The binder, a nanobody, covers a surface formed by the N-terminal loop and neighboring helices of a late competence development ComFB family protein from Cyanobacteriota. All structures and outcomes here are computed predictions; no binding was measured.

Target sequence: MSFINKPVPHYLNAMEQLAIEEIEQQLEKLPKNIAQSINKHEAIAYTLNRLPPLYATTLEGYSWQQQRARETLKDLISKAASWGIKAAQRKRKACSYGSATTF

Starting nanobody: QVQLQESGGGLVQAGGSLRLSCAASGSVSNVIFNGWYRQAPGKQRELVAAISSDGITKYANSVKGRFTISRDNAANTVYLQMNSLKPEDTAVYYCNVLLRNELGLPILYWGQGTQVTVSS

Computed backbone of the complex, before any changes:
């Protein structure tokens, strides 16, 4: 069966979806050659490190925290995503040898 | 991307039954939870029922014993059987799915909603 066999996680950070959505929206506003050069995983990591985590242990907690964050943290998420994209741009010349330890 | 479409809503008399369906299309994999929520006018959206990838169910106290969530994995469809309906069940019902995308990030997708109206 293709649908299930993964354990239900104990915790999920509801901020992760909000961060990637904002990063993708901001990348769409950049020239394609620049947007394509940005490592999205690095931008996400930099962005999340500047945002409060929103860990939840239940579906309803997850969805509720996301709704509140969309209503109250939009500017904070936008600023963090902008910074994360800029930080990932600065690393575009990073040593290629280091990629062997990438998760 | 995942798209969710609810169906099965409508007008029903108190004591009646309805079955809601939530059909998922797109790249549906790595599901963590499917859920049904409802929102009455002027109220916040609330959880009605959820089913985990392991098949564990949870219900709001107000619907326990009356509503049943189920999932047909082959059809990528989740159902809400609603029995013994009351006027206070009147709301727009939304399905959602929480899954991990190809980046490993949890993503919550919502349907557009279906109206359920229970008349006395």
């Amino acid at each position: 069966m293709s649908f299930i066999n993964k354990p239900v996680p104990h915790y999920l950070n509801a901020m992760e979806q909000l961060a990637i959505e904002e990063i993708e929206q901001q990348l769409e506003k950049l020239p394609k050659n620049i947007a394509q050069s940005i490592n999205k995983h690095e931008a996400i990591a930099y962005t999340l490190n500047r945002l409060p985590p929103l860990y939840a242990t239940t579906l309803e907690g997850y969805s509720w925290q996301q709704q509140r964050a969309r209503e109250t943290l939009k500017d904070l998420i936008s600023k963090a995503a902008s910074w994360g994209i800029k930080a990932a741009q600065r690393k575009r010349k990073a040593c290629s040898y280091g990629s062997a330890t990438t998760f | 991307q995942v798209q969710l479409q609810e169906s099965g809503g409508g007008l029903v008399q108190a004591g009646g039954s309805l079955r809601l369906s939530c059909a998922a299309s797109g790249s549906v994999s790595n599901v963590i939870f499917n859920g049904w929520y409802r929102q009455a006018p002027g109220k916040q959206r609330e959880l009605v029922a959820a089913i985990s990838s392991d098949g564990i169910t949870k219900y709001a106290n107000s619907v326990k014993g009356r509503f049943t969530i189920s999932r047909d994995n082959a059809a990528n469809t989740v159902y809400l059987q609603m029995n013994s309906l009351k006027p206070e069940d009147t709301a727009v019902y939304y399905c959602n799915v929480l899954l991990r995308n190809e980046l490993g990030l949890p993503i919550l997708y919502w349907g557009q909603g279906t109206q359920v109206t229970v008349s006395s």

Numbering runs sequentially along each chain, without an antibody scheme. Every substitution is in the binder, and each design is built on and compared with the reference, the best design so far, initially the starting nanobody.

Design 1 combines K58R and L98G. In CDR2, K58 forms a salt bridge with target E60; in CDR3, L98 rests against target L12, L59 and Y62. As modeled, the pair appears to impair binding severely, leaving no reliable pose. Arginine keeps the charge, so loss of the leucine side chain is the likelier cause, though neither change is isolated.

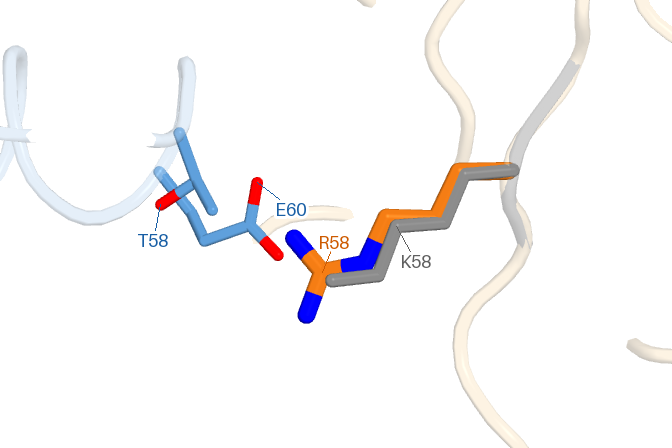
K58R laid onto the reference pose near T58 and E60, with the old side chain gray, the new one orange and target residues blue. Throughout, dashed lines are the polar contacts of just the one model drawn; the description keeps to bonds found in a majority of the models.

Design 2 carries G35I, L103I and I107V. G35 grazes target L59, while L103 and I107 contact target H41 and Q17, respectively. Together they produce much weaker predicted binding. No dependable contacts emerge to show which substitution is responsible.

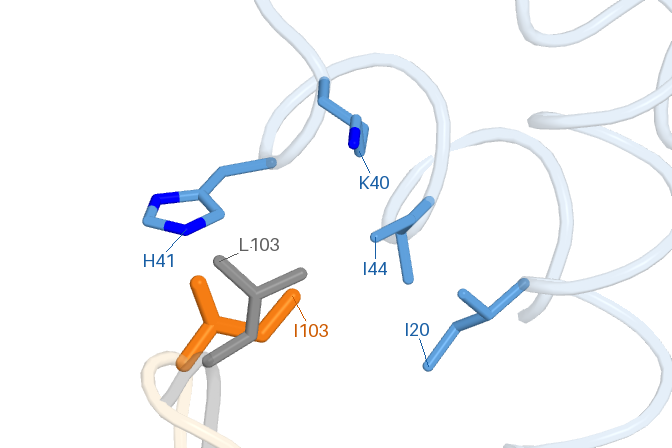
L103I with target I20, K40, H41 and I44.

Design 3 pairs S53I, at a serine hydrogen-bonded to the target K6 backbone, with L98F, facing target L12, L59 and Y62. Per the model, binding falls sharply relative to the reference. The binder's placement becomes uncertain; isoleucine cannot supply the serine's hydrogen bond, and phenylalanine may fit the leucine's site poorly.

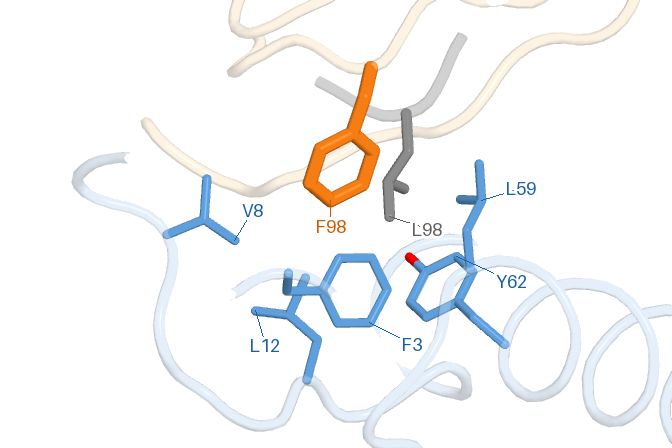
L98F with target L12, L59 and Y62.

Design 4 introduces S52P, L98W and L105H. S52 brushes target V8, L98 occupies the same hydrophobic patch, and L105 lies against target E16 and I20. The variant is predicted to bind far less strongly than the reference. Its pose is unresolved, leaving backbone strain, excess bulk and lost hydrophobic contact all plausible.

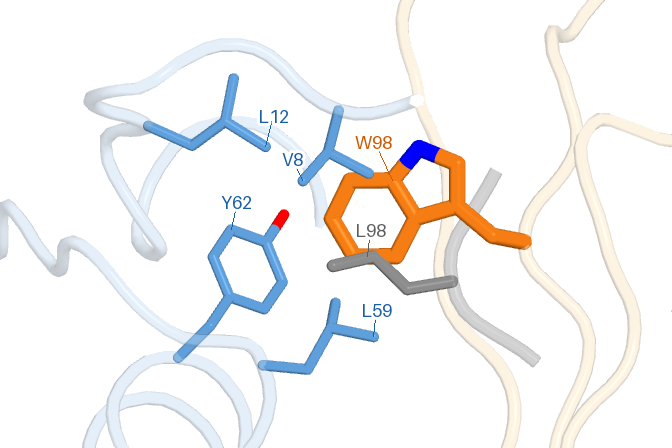
L98W with target V8, L12, L59 and Y62.

Design 5 makes V28M, at a position without steady target contact, and A50W, at the edge of target L59. The modeled effect is a large loss of binding, with no settled pose. Tryptophan may need more room than the alanine site offers.

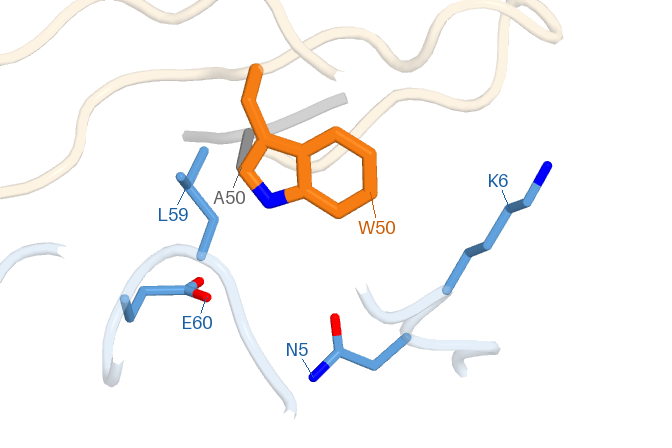
A50W with target N5, K6, L59 and E60.

Design 6 combines N30Q, D54V and P106Y. N30 hydrogen-bonds to target K6, and D54 skims target K6 and V8. P106 nestles against target L12, E16 and Y62, its backbone hydrogen-bonded to that tyrosine. The predicted result is much weaker binding. No trustworthy interface remains, possibly because proline's rigid ring helps shape CDR3.

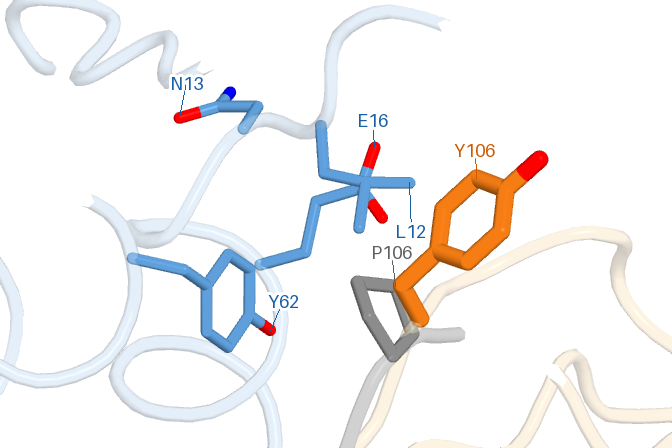
P106Y with target L12, N13, E16 and Y62.

Design 7 carries L103M and L108I. L103 touches target H41; L108 contacts target Y62 and S63 and makes a backbone hydrogen bond to target Q17. Computed binding drops steeply, and the pose is no longer well defined. Both changes are conservative, but isoleucine's branching next to the backbone could disturb that bond.

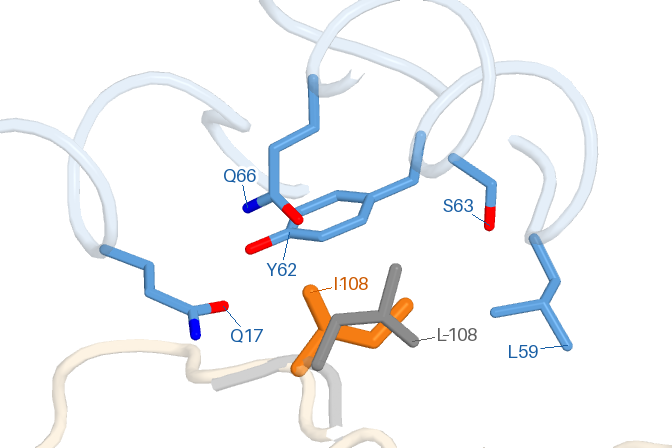
L108I with target Q17, Y62, S63 and Q66.

Design 8 places V31I and G35R in CDR1, where V31 has no consistent target contact and G35 just reaches target L59. The variant is expected to bind far less strongly than the reference. It has no reliable placement, perhaps because a long, charged side chain crowds the space left by glycine.

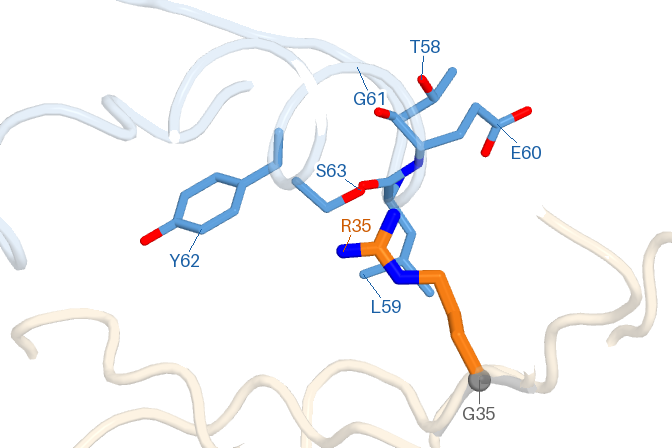
G35R laid onto the reference pose near target L59, E60, Y62 and S63.

Design 9 joins V31I, at that same noncontacting position, with L108Y, facing target Q17, Y62 and S63. In the model, this combination appears to impair binding greatly. The aromatic ring may be too bulky here, although there is no firm pose in which to check.

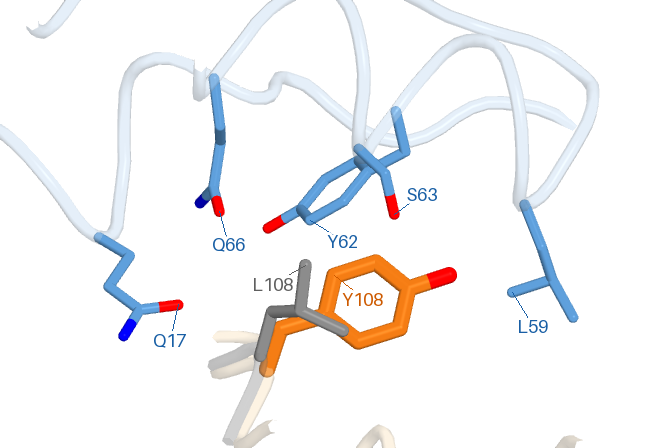
L108Y with target Q17, Y62, S63 and Q66.

Design 10 introduces G35S, S52I and P106R. G35 and S52 lightly touch target L59 and V8, respectively, while P106 sits against target L12, E16 and Y62. These substitutions produce far weaker modeled binding and an uncertain interface. Proline loss is again a candidate cause, and again is not isolated.

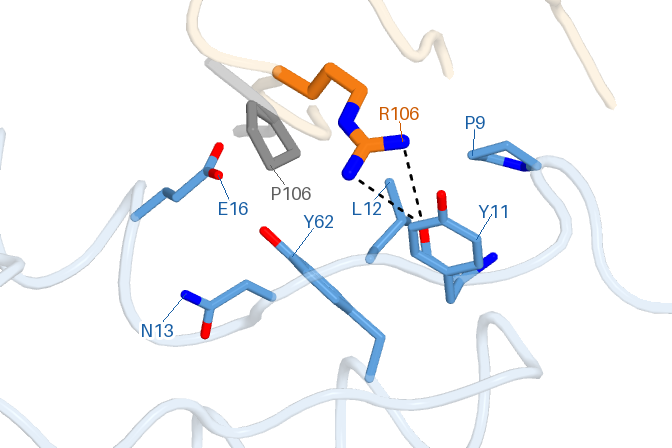
P106R with target L12, N13, E16 and Y62.

Design 11 pairs F33Y with R100K. F33 lies against target V8 and L59, and R100 grazes target P9 and L12. Per the model, binding moves downward from the reference. No clear pose results; the added hydroxyl may be poorly suited to these nonpolar neighbors.

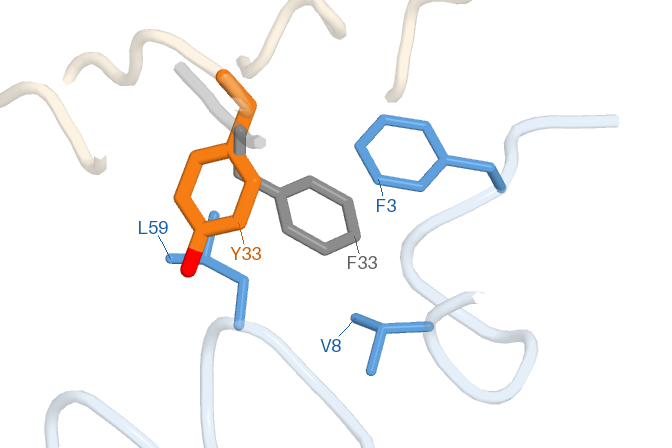
F33Y with target F3, V8 and L59.

Design 12 makes V31N, where there is no steady target contact, and K58E, at the salt bridge to target E60. The variant binds much less strongly than the reference in the prediction. Its placement is unresolved, but repulsion between the two glutamates is a reasonable inference.

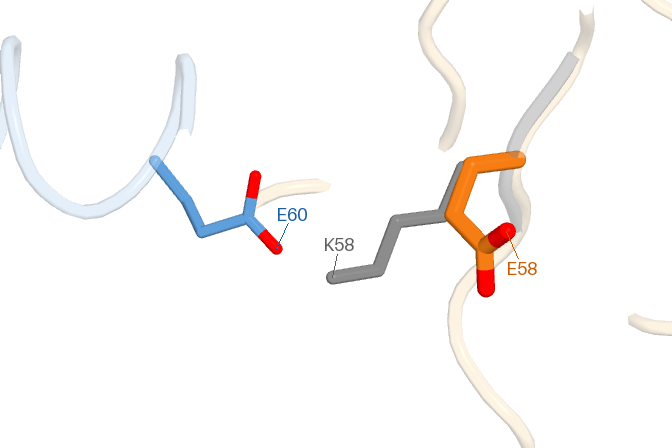
K58E laid onto the reference pose near target E60.

Design 13 combines F33W and I107V. F33 contacts target V8 and L59, and I107 contacts target Q17. As modeled, the pair appears to enhance binding. W33 rests on target L59, V107 keeps the contact with target Q17, and binder I32 gains one with target L12. The larger, mostly nonpolar ring may seat CDR1 better, though the two substitutions cannot be credited separately. Both are carried forward in the new reference.

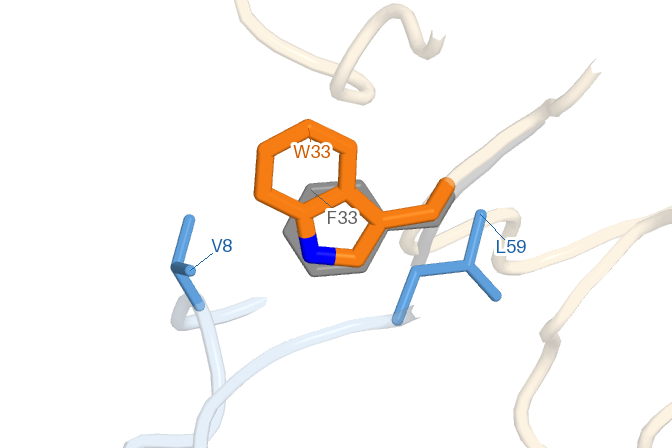
F33W with target V8 and L59.

Design 14 introduces W33S and N34P. W33 leans on target L59, which binder N34 only brushes. The predicted consequence is far weaker binding, without a dependable pose. Serine removes the aromatic surface, and proline may distort the adjoining backbone.

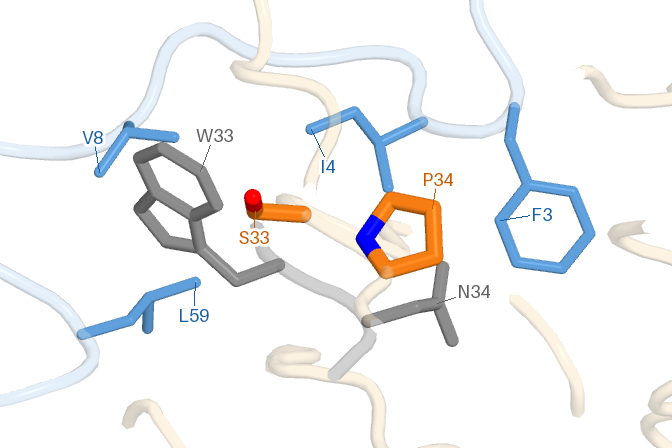
W33S and N34P with target F3, I4, V8 and L59.

Design 15 carries R100Y and L108N. In the reference, R100 skims target Y11 and L12; L108 contacts target Y62, S63 and Q66 and bonds through its backbone to target Q17. Computed binding moves sharply downward. In a shifted pose, Y100 only grazes target K6, P9 and L12, while N108 retains the backbone bond and hydrogen-bonds to target Q66. CDR1 gains contacts with target F3 and V8, but binder I32, Y37 and K58 lose their packing against target L12, L59 and E60, respectively. The gains apparently fail to offset the lost packing.

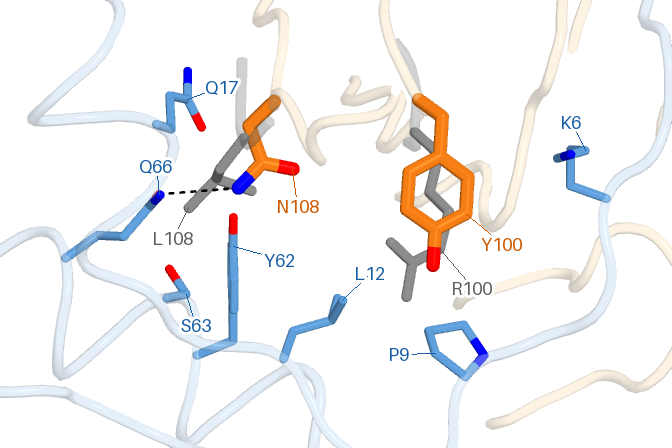
L108N and R100Y with target K6, P9, L12, Q17, Y62 and Q66.

Design 16 combines I32L, S53V and N96Y. I32 contacts target L12, S53 has no steady partner in this reference, and N96 just reaches target L59. The variant is predicted to bind far less strongly than the reference. With the pose uncertain, contacts cannot explain the loss.

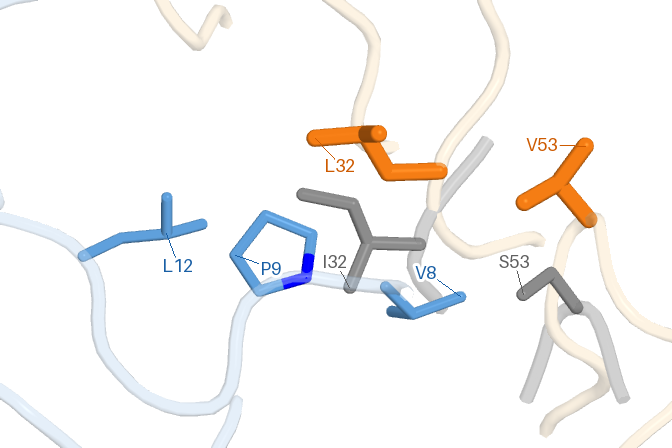
I32L and S53V with target V8, P9 and L12.

Design 17 makes N30R, K58S and L108V. N30 now lacks a steady target contact, K58 pairs with target E60, and L108 meets target Q17, Y62, S63 and Q66. The modeled changes appear to impair binding heavily, and no reliable interface forms. Removing the salt bridge and branching the side chain near the backbone at 108 could both contribute.

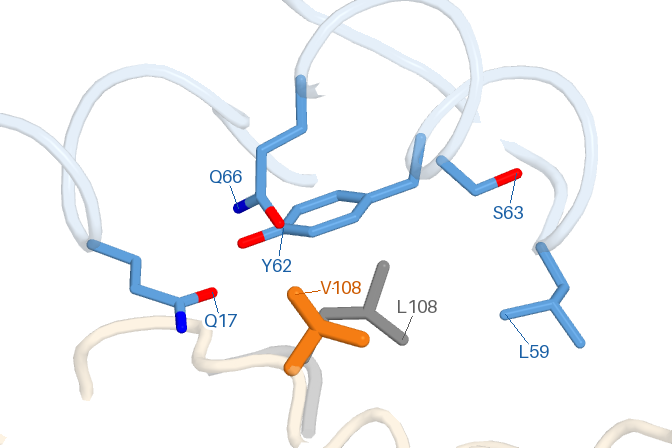
L108V laid onto the reference pose near target Q17, Y62, S63 and Q66.

Design 18 combines S52N, R100Y and L108N. S52 has no steady target contact, R100 skims target Y11 and L12, and L108 meets target Q17, Y62, S63 and Q66. Together they produce much tighter predicted binding, and all are kept. The pose shifts: N52 rests against target V8 and Y100 against target I4 and K6, while N108 contacts target Y62 and hydrogen-bonds to target Q66 and, through its backbone, Q17. Binder V28 gains contact with target M1, and both V28 and N30 form backbone-to-backbone hydrogen bonds with target S2. Binder I32 loses target L12, and binder Y37 loses target L59 and S63.

Only S52N separates this design from design 15, so it accounts for the reversal in this background. Asparagine may help position the target's N-terminal loop for pairing with CDR1; its effect without the other two substitutions is untested.

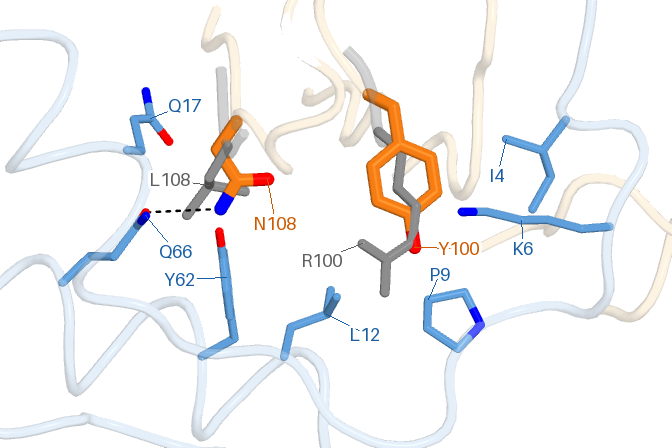
L108N and R100Y with target I4, K6, Q17, Y62 and Q66.

Design 18 is the best overall, with far stronger predicted binding than the starting nanobody and a confidently modeled interface. It carries F33W, S52N, R100Y, I107V and L108N.

Final sequence: QVQLQESGGGLVQAGGSLRLSCAASGSVSNVIWNGWYRQAPGKQRELVAAINSDGITKYANSVKGRFTISRDNAANTVYLQMNSLKPEDTAVYYCNVLLYNELGLPVNYWGQGTQVTVSS

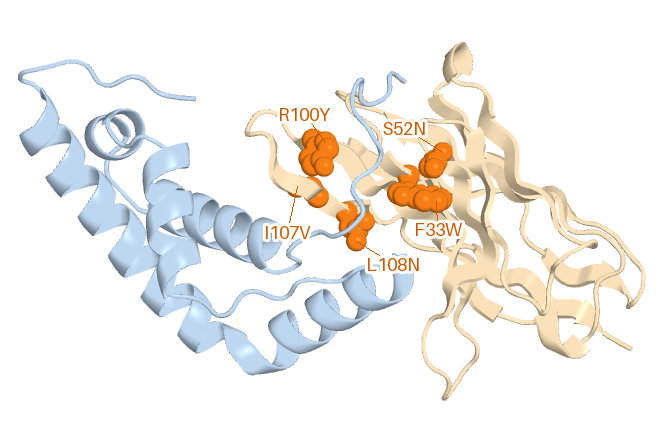
The whole final complex, with the target pale blue, the binder pale orange and side chains that differ from the start as orange spheres.

The predictions favor a binder that holds both the target's N-terminal loop and its helices. Along the loop, binder V28, N30 and V31 pair with the target backbone at S2, and V31 also at I4, while binder S53, R71 and N73 contact target F3. Asparagine at 52 is favored in combination with an aromatic tyrosine at 100 and a hydrogen-bonding asparagine at 108; without it, that pair is strongly disfavored. On the helices, the favored side chains are mostly nonpolar: tryptophan at 33 against target L59, leucine at 98 against target Y62, leucines at 103 and 105 around target I20, proline at 106 against target L12 and E16, and valine at 107 against target Q17.

The predictions argue against bulk at binder positions 35 and 50, glycine or aromatics at 98, replacement of P106, branching next to the backbone or tyrosine at 108, and negative charge at 58, opposite target E60. Each caution comes from designs with several substitutions, so it remains an inference about the individual position.